Interviewer: Which surface of the target does the binder cover?

Designer: The target is a zinc ribbon domain-containing protein from Gorillibacterium, possibly just one domain of it. The nanobody covers a loop mixing acidic and hydrophobic residues, along with a neighbouring helical stretch. All structures and binding outcomes here come from computation, and none from measurement.

Interviewer: Numbering runs sequentially along each chain, with no antibody scheme.

The target sequence is: MMTSEMTICQSCAMPLTTPETFGTNADGSKNEEYCTYCMQDGIFLDDCSMEKQIEDCIPHVSNNNPYPDAGAARTAMHEIFPKLKRWSKER

The starting nanobody, our initial reference, is: QVQLQESGGGLVQPGGSLRLSCAASGFTSSILAMRWYRQAPGEEREFVAFIRWRSGSTNYADSVKGRFTISRDNGKNTLYLQMNSLKPEDTAVYFCVAAGRFEPDSWGQGTQVTVSS

The two are predicted to dock like this:
């Protein structure tokens, strides 16, 4: 059976494809919701705004990886990030 | 790349105090957070304290809350750990660790703290 769902970091949308990309919980076990660059020891490494994190991520996802340029990356991430657990304001 | 150098370790009596320092150099603008870990012989590394570099917000292991204080001086790119009311169980090698955005953690070489009569 094939699943089409890709697990992504709920802070930066990075794909969580291998155990090396997973963050860590307070007890040292792997965190499967957040990547290693966002969460270690159960603690977010940065308490910046969503907008700041988007800007920090743009260089890493531009140049056809997967977005063609910074403008495309910024537009896509402003649509994606508000839906992620870290940034969501659901009531 | 960030290079880290710890200092300030030593031998101290129970109830005493020590202040550890960790000087960061290299590409320090990428630092998001810094931490102290410790490792006693034959044991796994243990989280001690955490500070977010820009905001200064902190977190501590329960075993050190109220006795240890993590701090930093952004102007000197230096991390500190003030250790008060030291106990024999605090004996360990203490490591300074820097976390950067999309970078592997950088580790110092460690500094020995020994609490003994």
């Amino acid at each position: 059976m094939m699943t089409s769902e890709m697990t992504i970091c709920q802070s930066c949308a990075m794909p969580l494809t291998t155990p090396e990309t997973f963050g860590t919980n307070a007890d040292g076990s792997k965190n499967e919701e957040y990547c290693t660059y966002c969460m270690q020891d159960g603690i977010f490494l940065d308490d910046c705004s969503m907008e700041k994190q988007i800007e920090d991520c743009i260089p890493h996802v531009s140049n056809n990886n997967p977005y063609p340029d910074a403008g495309a990356a910024r537009t896509a991430m402003h649509e994606i990030f508000p839906k992620l657990k870290r940034w969501s304001k659901e009531r | 790349q960030v290079q880290l150098q710890e200092s300030g370790g030593g031998l101290v009596q129970p109830g005493g105090s020590l202040r550890l320092s960790c000087a960061a150099s290299g590409f320090t603008s990428s630092i998001l957070a810094m931490r102290w870990y410790r490792q006693a012989p034959g044991e796994e590394r243990e989280f001690v304290a955490f500070i977010r570099w820009r905001s200064g917000s902190t977190n501590y292991a329960d075993s050190v809350k109220g006795r240890f204080t993590i701090s930093r001086d952004n102007g000197k790119n230096t991390l500190y750990l003030q250790m008060n009311s030291l106990k024999p169980e605090d004996t360990a090698v203490y490591f300074c660790v820097a976390a950067g955005r999309f970078e592997p953690d950088s580790w110092g070489q460690g500094t020995q703290v020994t609490v003994s009569s």

The first candidate is L32I in the binder's CDR1, where leucine touches target L45 and D46. What happens?

Designer: Predicted affinity is higher, so this becomes the reference. I32 keeps L45 but leaves D46, and binder R35 and S57 lose polar links to target D41 and D47. Isoleucine may fit better beside L45, though the contacts don't explain the gain.

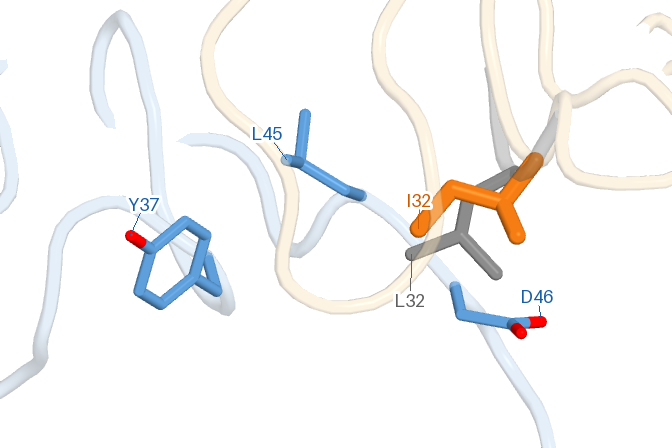
L32I near target Y37, L45 and D46, with the old side chain gray, the new one orange and target residues blue. Only one of the repeated predictions is pictured each time, with dashes for its possible hydrogen bonds; the discussion ignores those that don't recur across predictions.

Interviewer: Next are R52I and E103P. In CDR2, R52 hydrogen-bonds to the backbone of target F44 and lies against L45, D46 and D47. In CDR3, E103 grazes target Y37.

Designer: The predicted effect is strongly negative, and no reliable binding arrangement emerges. Isoleucine's side chain cannot hydrogen-bond, and proline may distort CDR3; either could be responsible.

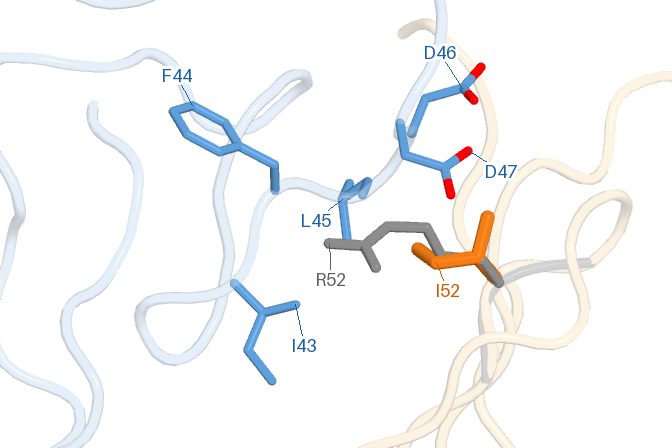
R52I, overlaid on the earlier pose, beside target I43 through D47.

Interviewer: What about R35K with F50M? In CDR1, R35 now only brushes target Q40, while F50 in CDR2 rests on target I43 and L45.

Designer: The pair is predicted to stabilize the complex and is carried forward. K35 hydrogen-bonds to Q40 and forms a salt bridge with D41, while M50 keeps both hydrophobic contacts. Binder R54 gains a salt bridge to target D56, and S57 recovers its bond to D47. The flexible replacements may let the interface settle, but their shares can't be separated.

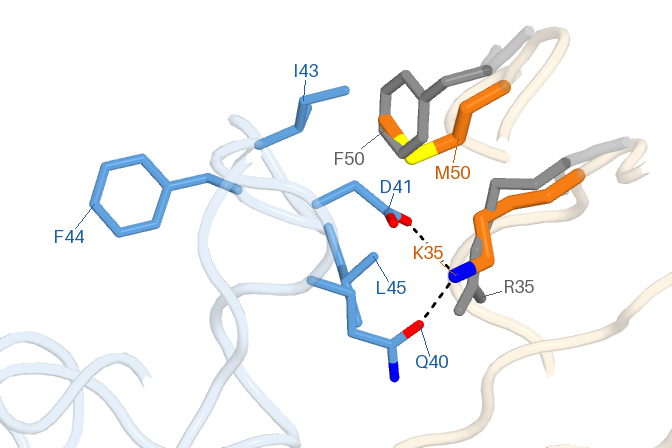
F50M and R35K with target Q40, D41, I43 and L45.

Interviewer: Consider R54D and D105H. R54, in CDR2, forms salt bridges with target D46 and D56, though it touches the positive K52. D105, in CDR3, hydrogen-bonds to target Q40.

Designer: Predicted affinity is lower. D54 has no lasting contact, H105 only skims Q40 and L45, and binder K35 loses its salt bridge. An aspartate facing two target acids is probably repelled, and the lost Q40 bond may add to the cost.

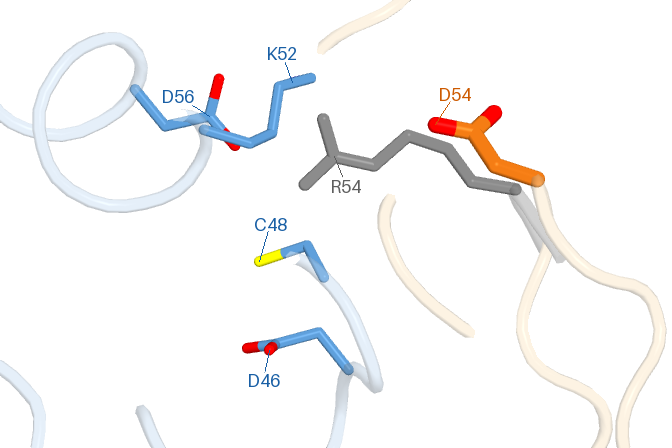
R54D near target D46, K52 and D56.

Interviewer: And K35R with D105N? Both old residues hydrogen-bond to target Q40, and K35 also pairs with D41.

Designer: Together they are predicted to be harmless, with no real gain, so the reference stays. R35 keeps both links and adds contact with target L45, while N105 still bonds to Q40. Preserving the polar links probably explains the tie.

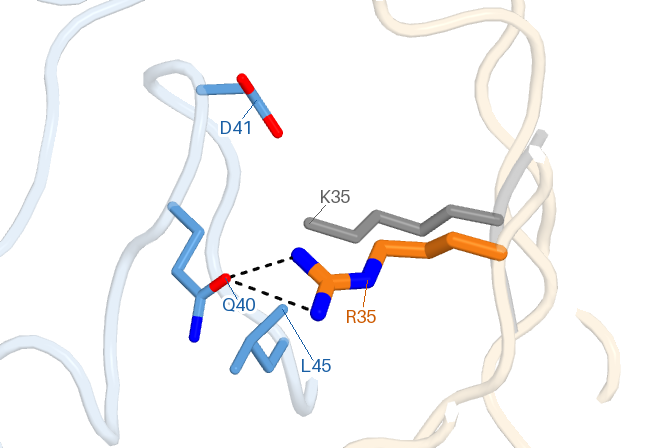
K35R beside target Q40, D41 and L45.

Interviewer: How does R52N fare alone? It replaces the arginine that bonds to the target's F44 backbone and runs along L45 to D47.

Designer: It is predicted to be very harmful. N52 hydrogen-bonds to D47 and the L45 backbone, but loses F44 and the broad contact along the loop. New hydrogen bonds apparently cannot replace arginine's reach and positive charge.

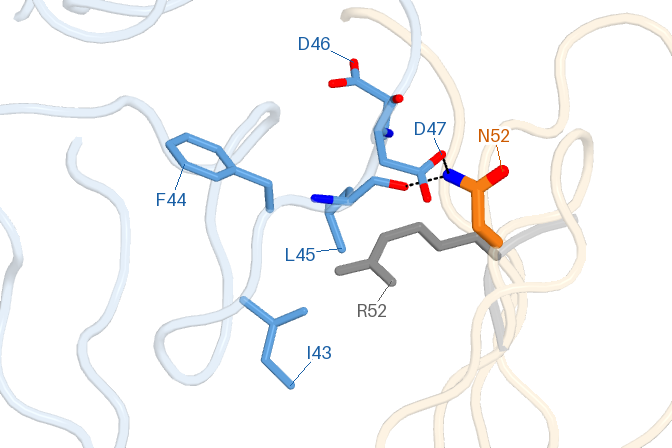
R52N against target F44, L45, D46 and D47.

Interviewer: What does R52T do to that same hold on target F44 to D47?

Designer: Predicted affinity is far lower, and the binder can't be placed with confidence. Threonine is probably too short to span the loop, and it offers the nearby acids no charge partner.

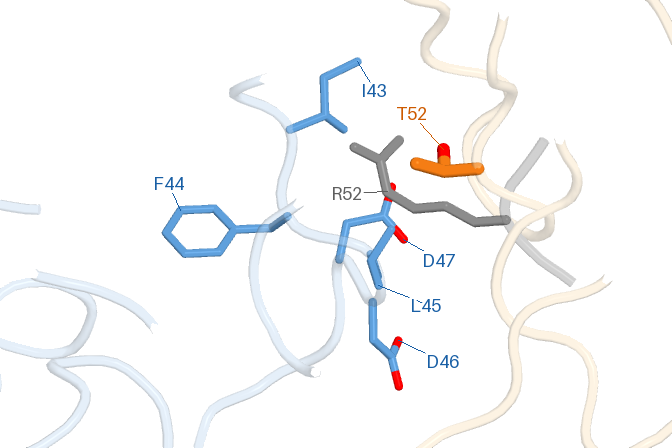
R52T beside target I43 through D47.

Interviewer: Now F102Y and D105H. In CDR3, F102 nestles against target C12, Y37, C57 and H60, while D105 bonds to Q40.

Designer: These are predicted to destabilize the complex. Y102 keeps the same neighbours, but H105 touches Q40 without a hydrogen bond, and binder A33 loses target L45. I suspect the histidine, although it isn't isolated.

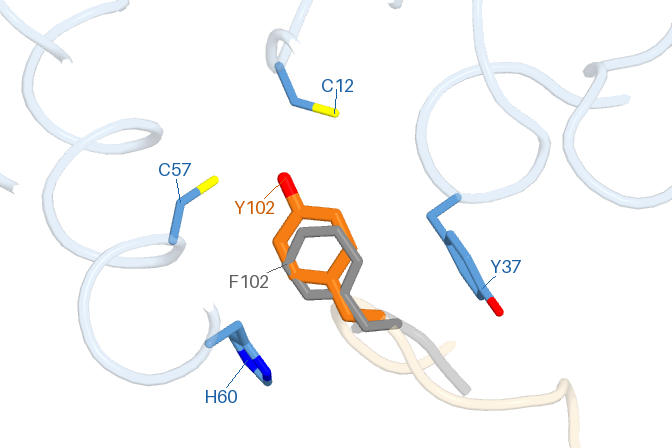
F102Y among target C12, Y37, C57 and H60.

Interviewer: The next candidate combines I32Y and F102I. I32 touches target L45, and F102 occupies the pocket around target Y37 and H60.

Designer: The predicted effect is severely negative, with no dependable model of the complex. Tyrosine may crowd L45, and isoleucine lacks the flat ring that seems to suit the pocket. Neither can be singled out.

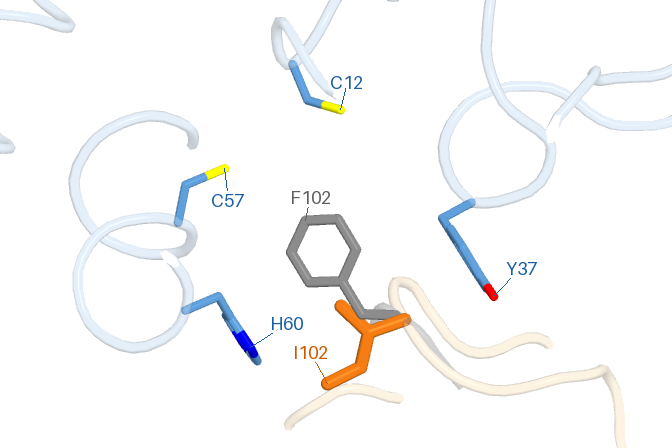
F102I, overlaid on the earlier pose, with target C12, Y37, C57 and H60.

Interviewer: What of K35M with F102Y? K35 links to target Q40 and D41, and F102 sits in its pocket.

Designer: Predicted affinity is lower. Y102 retains the pocket contacts, whereas M35 merely brushes Q40 and L45. Methionine resembles lysine in length but has no charge, so the missing polar links are the likelier cause.

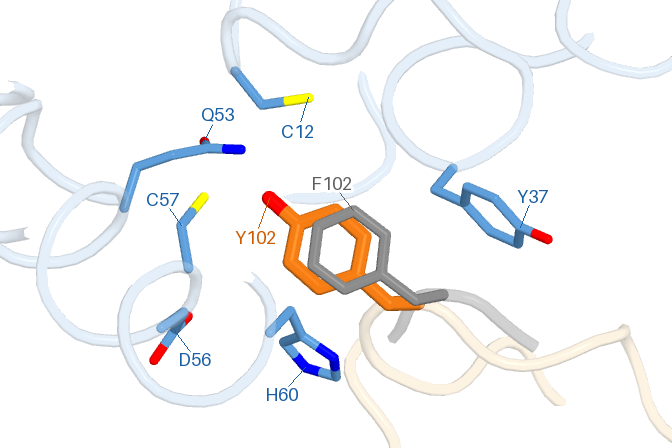
F102Y with target C12, Y37, Q53, D56, C57 and H60.

Interviewer: Suppose F102Y, at that same pocket, comes with R101N. R101, in CDR3, forms salt bridges with target D46 and D56.

Designer: The predicted effect is neutral, and the reference stands. N101 simply touches D56, while Y102 keeps the pocket and adds a hydrogen bond to target Q53. Either R101's salt bridges matter little or the new bond offsets their loss.

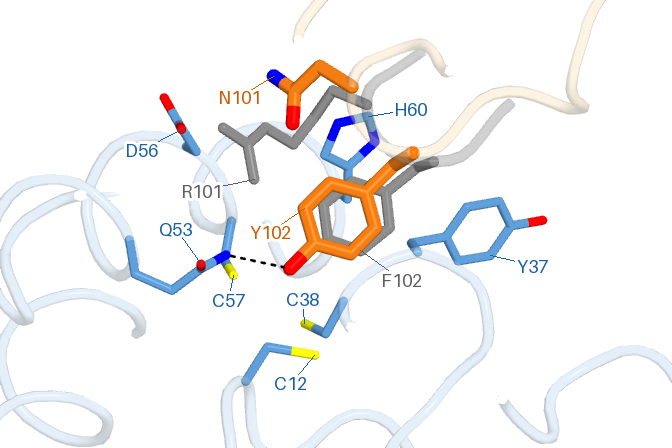
F102Y and R101N near target Y37, Q53, D56 and H60.

Interviewer: And A33M with R101L? A33, in CDR1, touches target L45, and R101 pairs with D46 and D56.

Designer: This combination is predicted to be harmful. M33 still meets L45 and L101 touches D56, but R101's salt bridges are gone. Binder R52 gains one to target D47, without rescuing the candidate. Leucine may sit poorly beside an acid, or methionine may be too bulky.

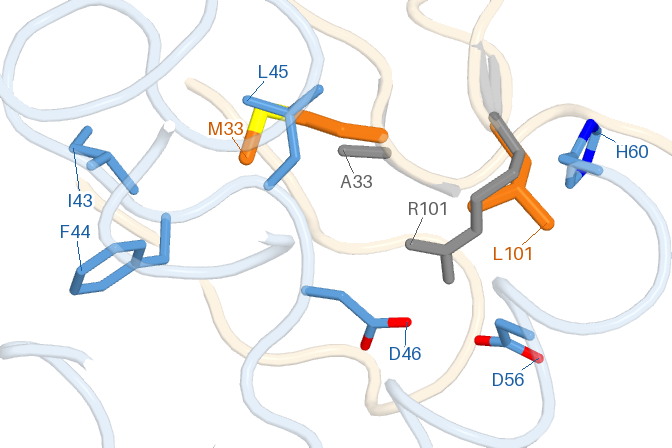
R101L and A33M with target L45, D46 and D56.

Interviewer: Take E103R and D105N. E103 has only slight contact with target Y37, and D105 bonds to Q40.

Designer: The predicted effect is positive, making this the new reference. R103 still only grazes Y37, N105 keeps the Q40 bond, and binder A99 gains contact with target L45. Those small changes explain little. Removing two negative charges and adding a positive one plausibly suits this acidic surface.

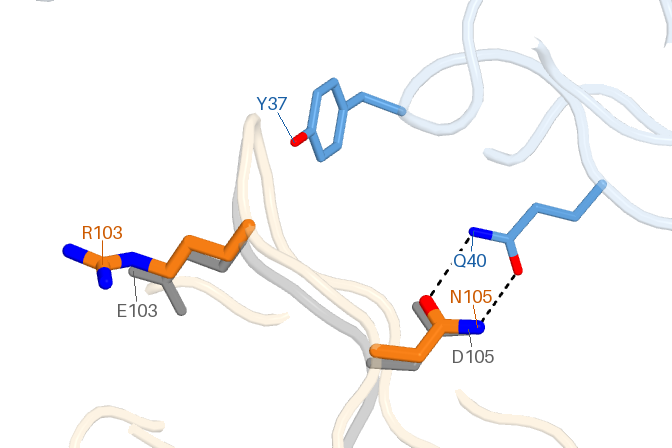
D105N and E103R near target Y37 and Q40.

Interviewer: What happens with K35R and M50F? K35 engages target Q40 and D41, and M50 now touches just I43.

Designer: Restoring those starting residues is predicted to destabilize the complex. R35 keeps both polar links and F50 adds L45, while binder R54 loses contact with target K52. The contacts offer no clear reason. Since K35R appeared in a neutral pair earlier, phenylalanine's rigid bulk is a tentative suspect.

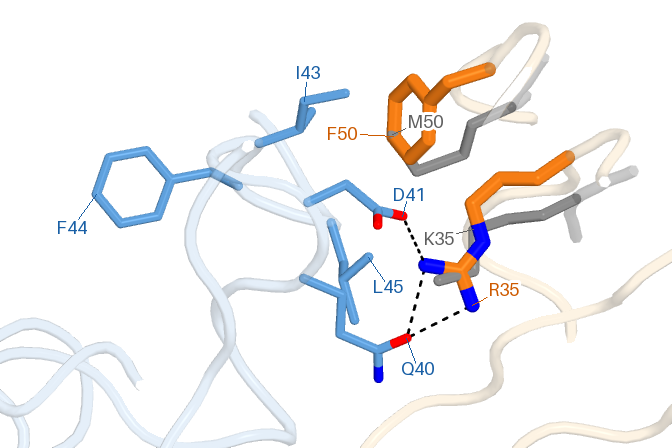
K35R and M50F with target Q40, D41, I43 and L45.

Interviewer: Then R52Q and F102M, changing the arginine along target F44 to D47 and the ring in the pocket?

Designer: Predicted affinity is lower. Q52 keeps the F44 backbone bond but loses the other loop contacts, and M102 retains only target Y37 and H60. That surviving bond may be why the drop is milder than with asparagine or threonine at 52.

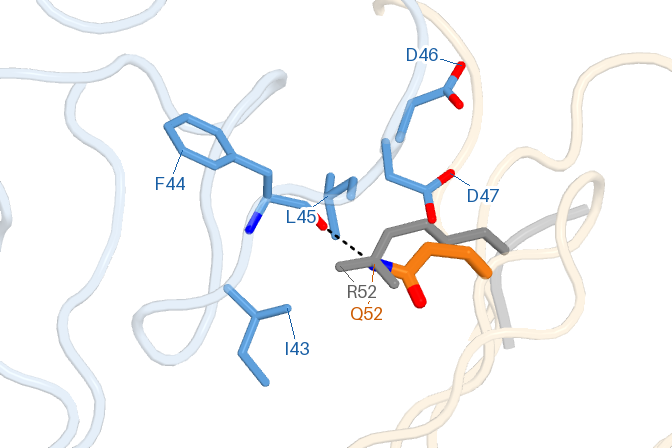
R52Q beside target F44, L45, D46 and D47.

Interviewer: How about K35S with R52M? K35 holds target Q40 and D41, and R52 holds the stretch from F44 to D47.

Designer: They are predicted to destabilize the complex greatly, leaving no trustworthy docking position. Serine is short and methionine nonpolar, so two positively charged anchors probably disappear together.

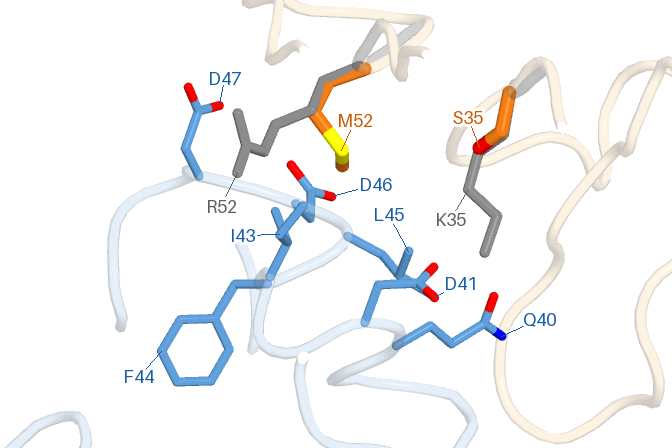
R52M and K35S, overlaid on the earlier pose, with target Q40, D41 and I43 through D47.

Interviewer: Next come R54K and A99P. R54 pairs with target D46 and D56 beside K52, and A99, in CDR3, touches target L45.

Designer: The predicted effect is negative. P99 still meets L45, but K54 finds no steady partner despite its charge. Arginine's broad tip may be better at bridging two acids, though proline could also strain CDR3.

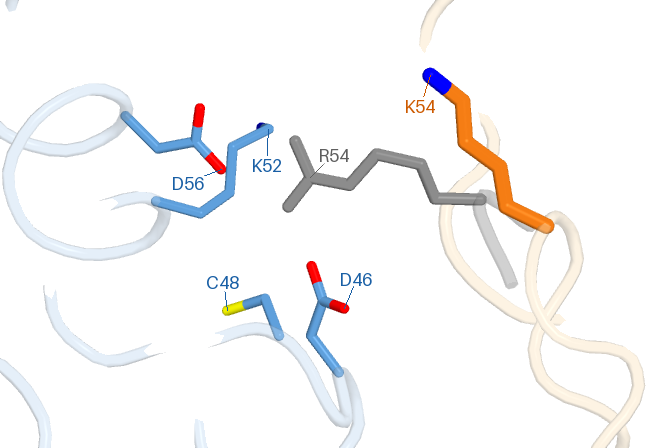
R54K near target D46, K52 and D56.

Interviewer: And M50E with F102E? M50 rests on target I43, and F102 lies among target C12, Y37, C57 and H60.

Designer: Predicted affinity is much lower, and the complex has no credible arrangement. Both edits put negative charge at hydrophobic contacts on an already acidic surface, which is probably costly.

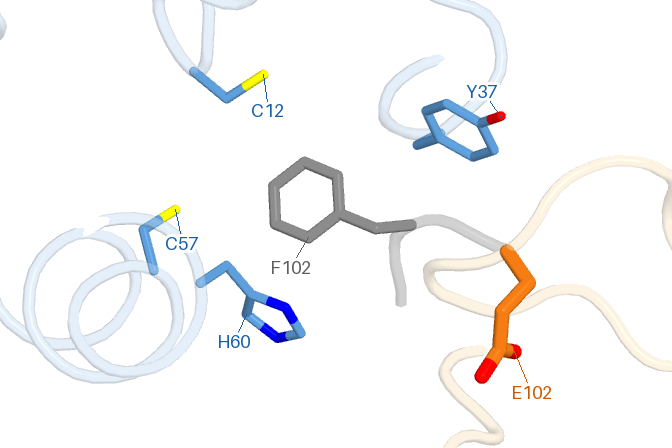
F102E, overlaid on the earlier pose, among target C12, Y37, C57 and H60.

Interviewer: What does N105G do, where asparagine hydrogen-bonds to target Q40?

Designer: It is predicted to be harmful. G105 makes no sustained contact. As a lone edit, it suggests the Q40 bond is useful, although glycine may also loosen the loop.

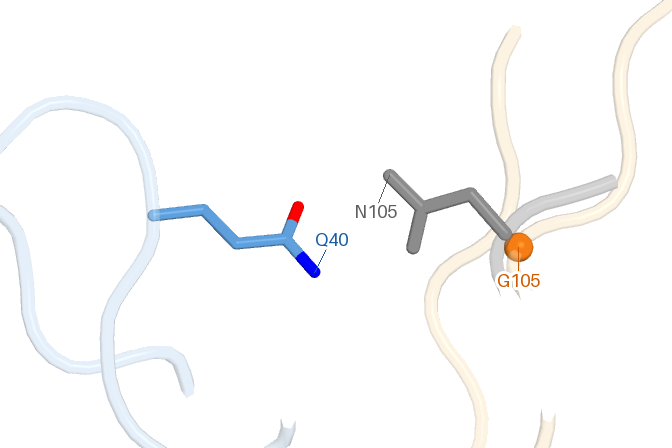
N105G beside target Q40.

Interviewer: Which design is best overall?

Designer: The one carrying L32I, R35K, F50M, E103R and D105N. Its predicted affinity is far higher than the starting nanobody's, and its interface is modelled with confidence.

Its sequence is: QVQLQESGGGLVQPGGSLRLSCAASGFTSSIIAMKWYRQAPGEEREFVAMIRWRSGSTNYADSVKGRFTISRDNGKNTLYLQMNSLKPEDTAVYFCVAAGRFRPNSWGQGTQVTVSS

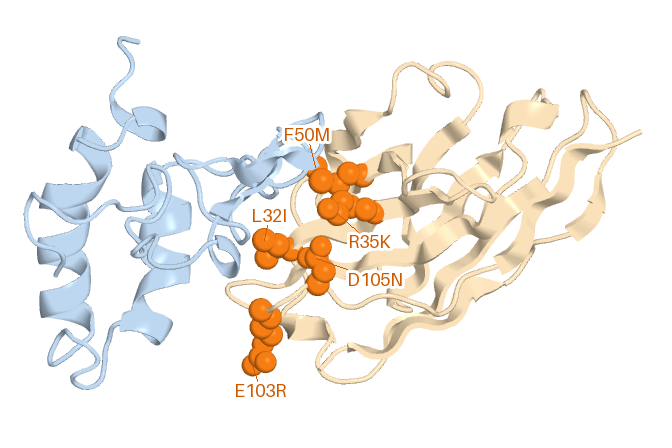
The final complex, with the target pale blue, the binder pale orange and side chains that differ from the start as orange spheres.

Interviewer: So what does this target want from a binder?

Designer: The predictions favor positive side chains facing its acids and well-fitted hydrophobic ones between them. The clearest preference is binder R52, lying along target L45 to D47 and bonding to the F44 backbone. Binder K35 pairs with target D41, and R54 with D46 and D56. R101 reaches those same two acids but seems more replaceable.

They also favor an aromatic ring at binder 102, in the pocket of target C12, Y37, C57 and H60. Binder I32, A33 and A99 surround target L45, while M50 covers I43. Position 105 suits a hydrogen-bonding partner for target Q40, and the favored pairing of N105 with R103 makes CDR3 more positive.

They argue against shortening or neutralizing R52, and against glycine at 105. Less certainly, because the edits came in pairs, avoid acids at binder 50, 54 and 102, uncharged residues at 35, extra bulk at 32 or 33, and histidine at 105.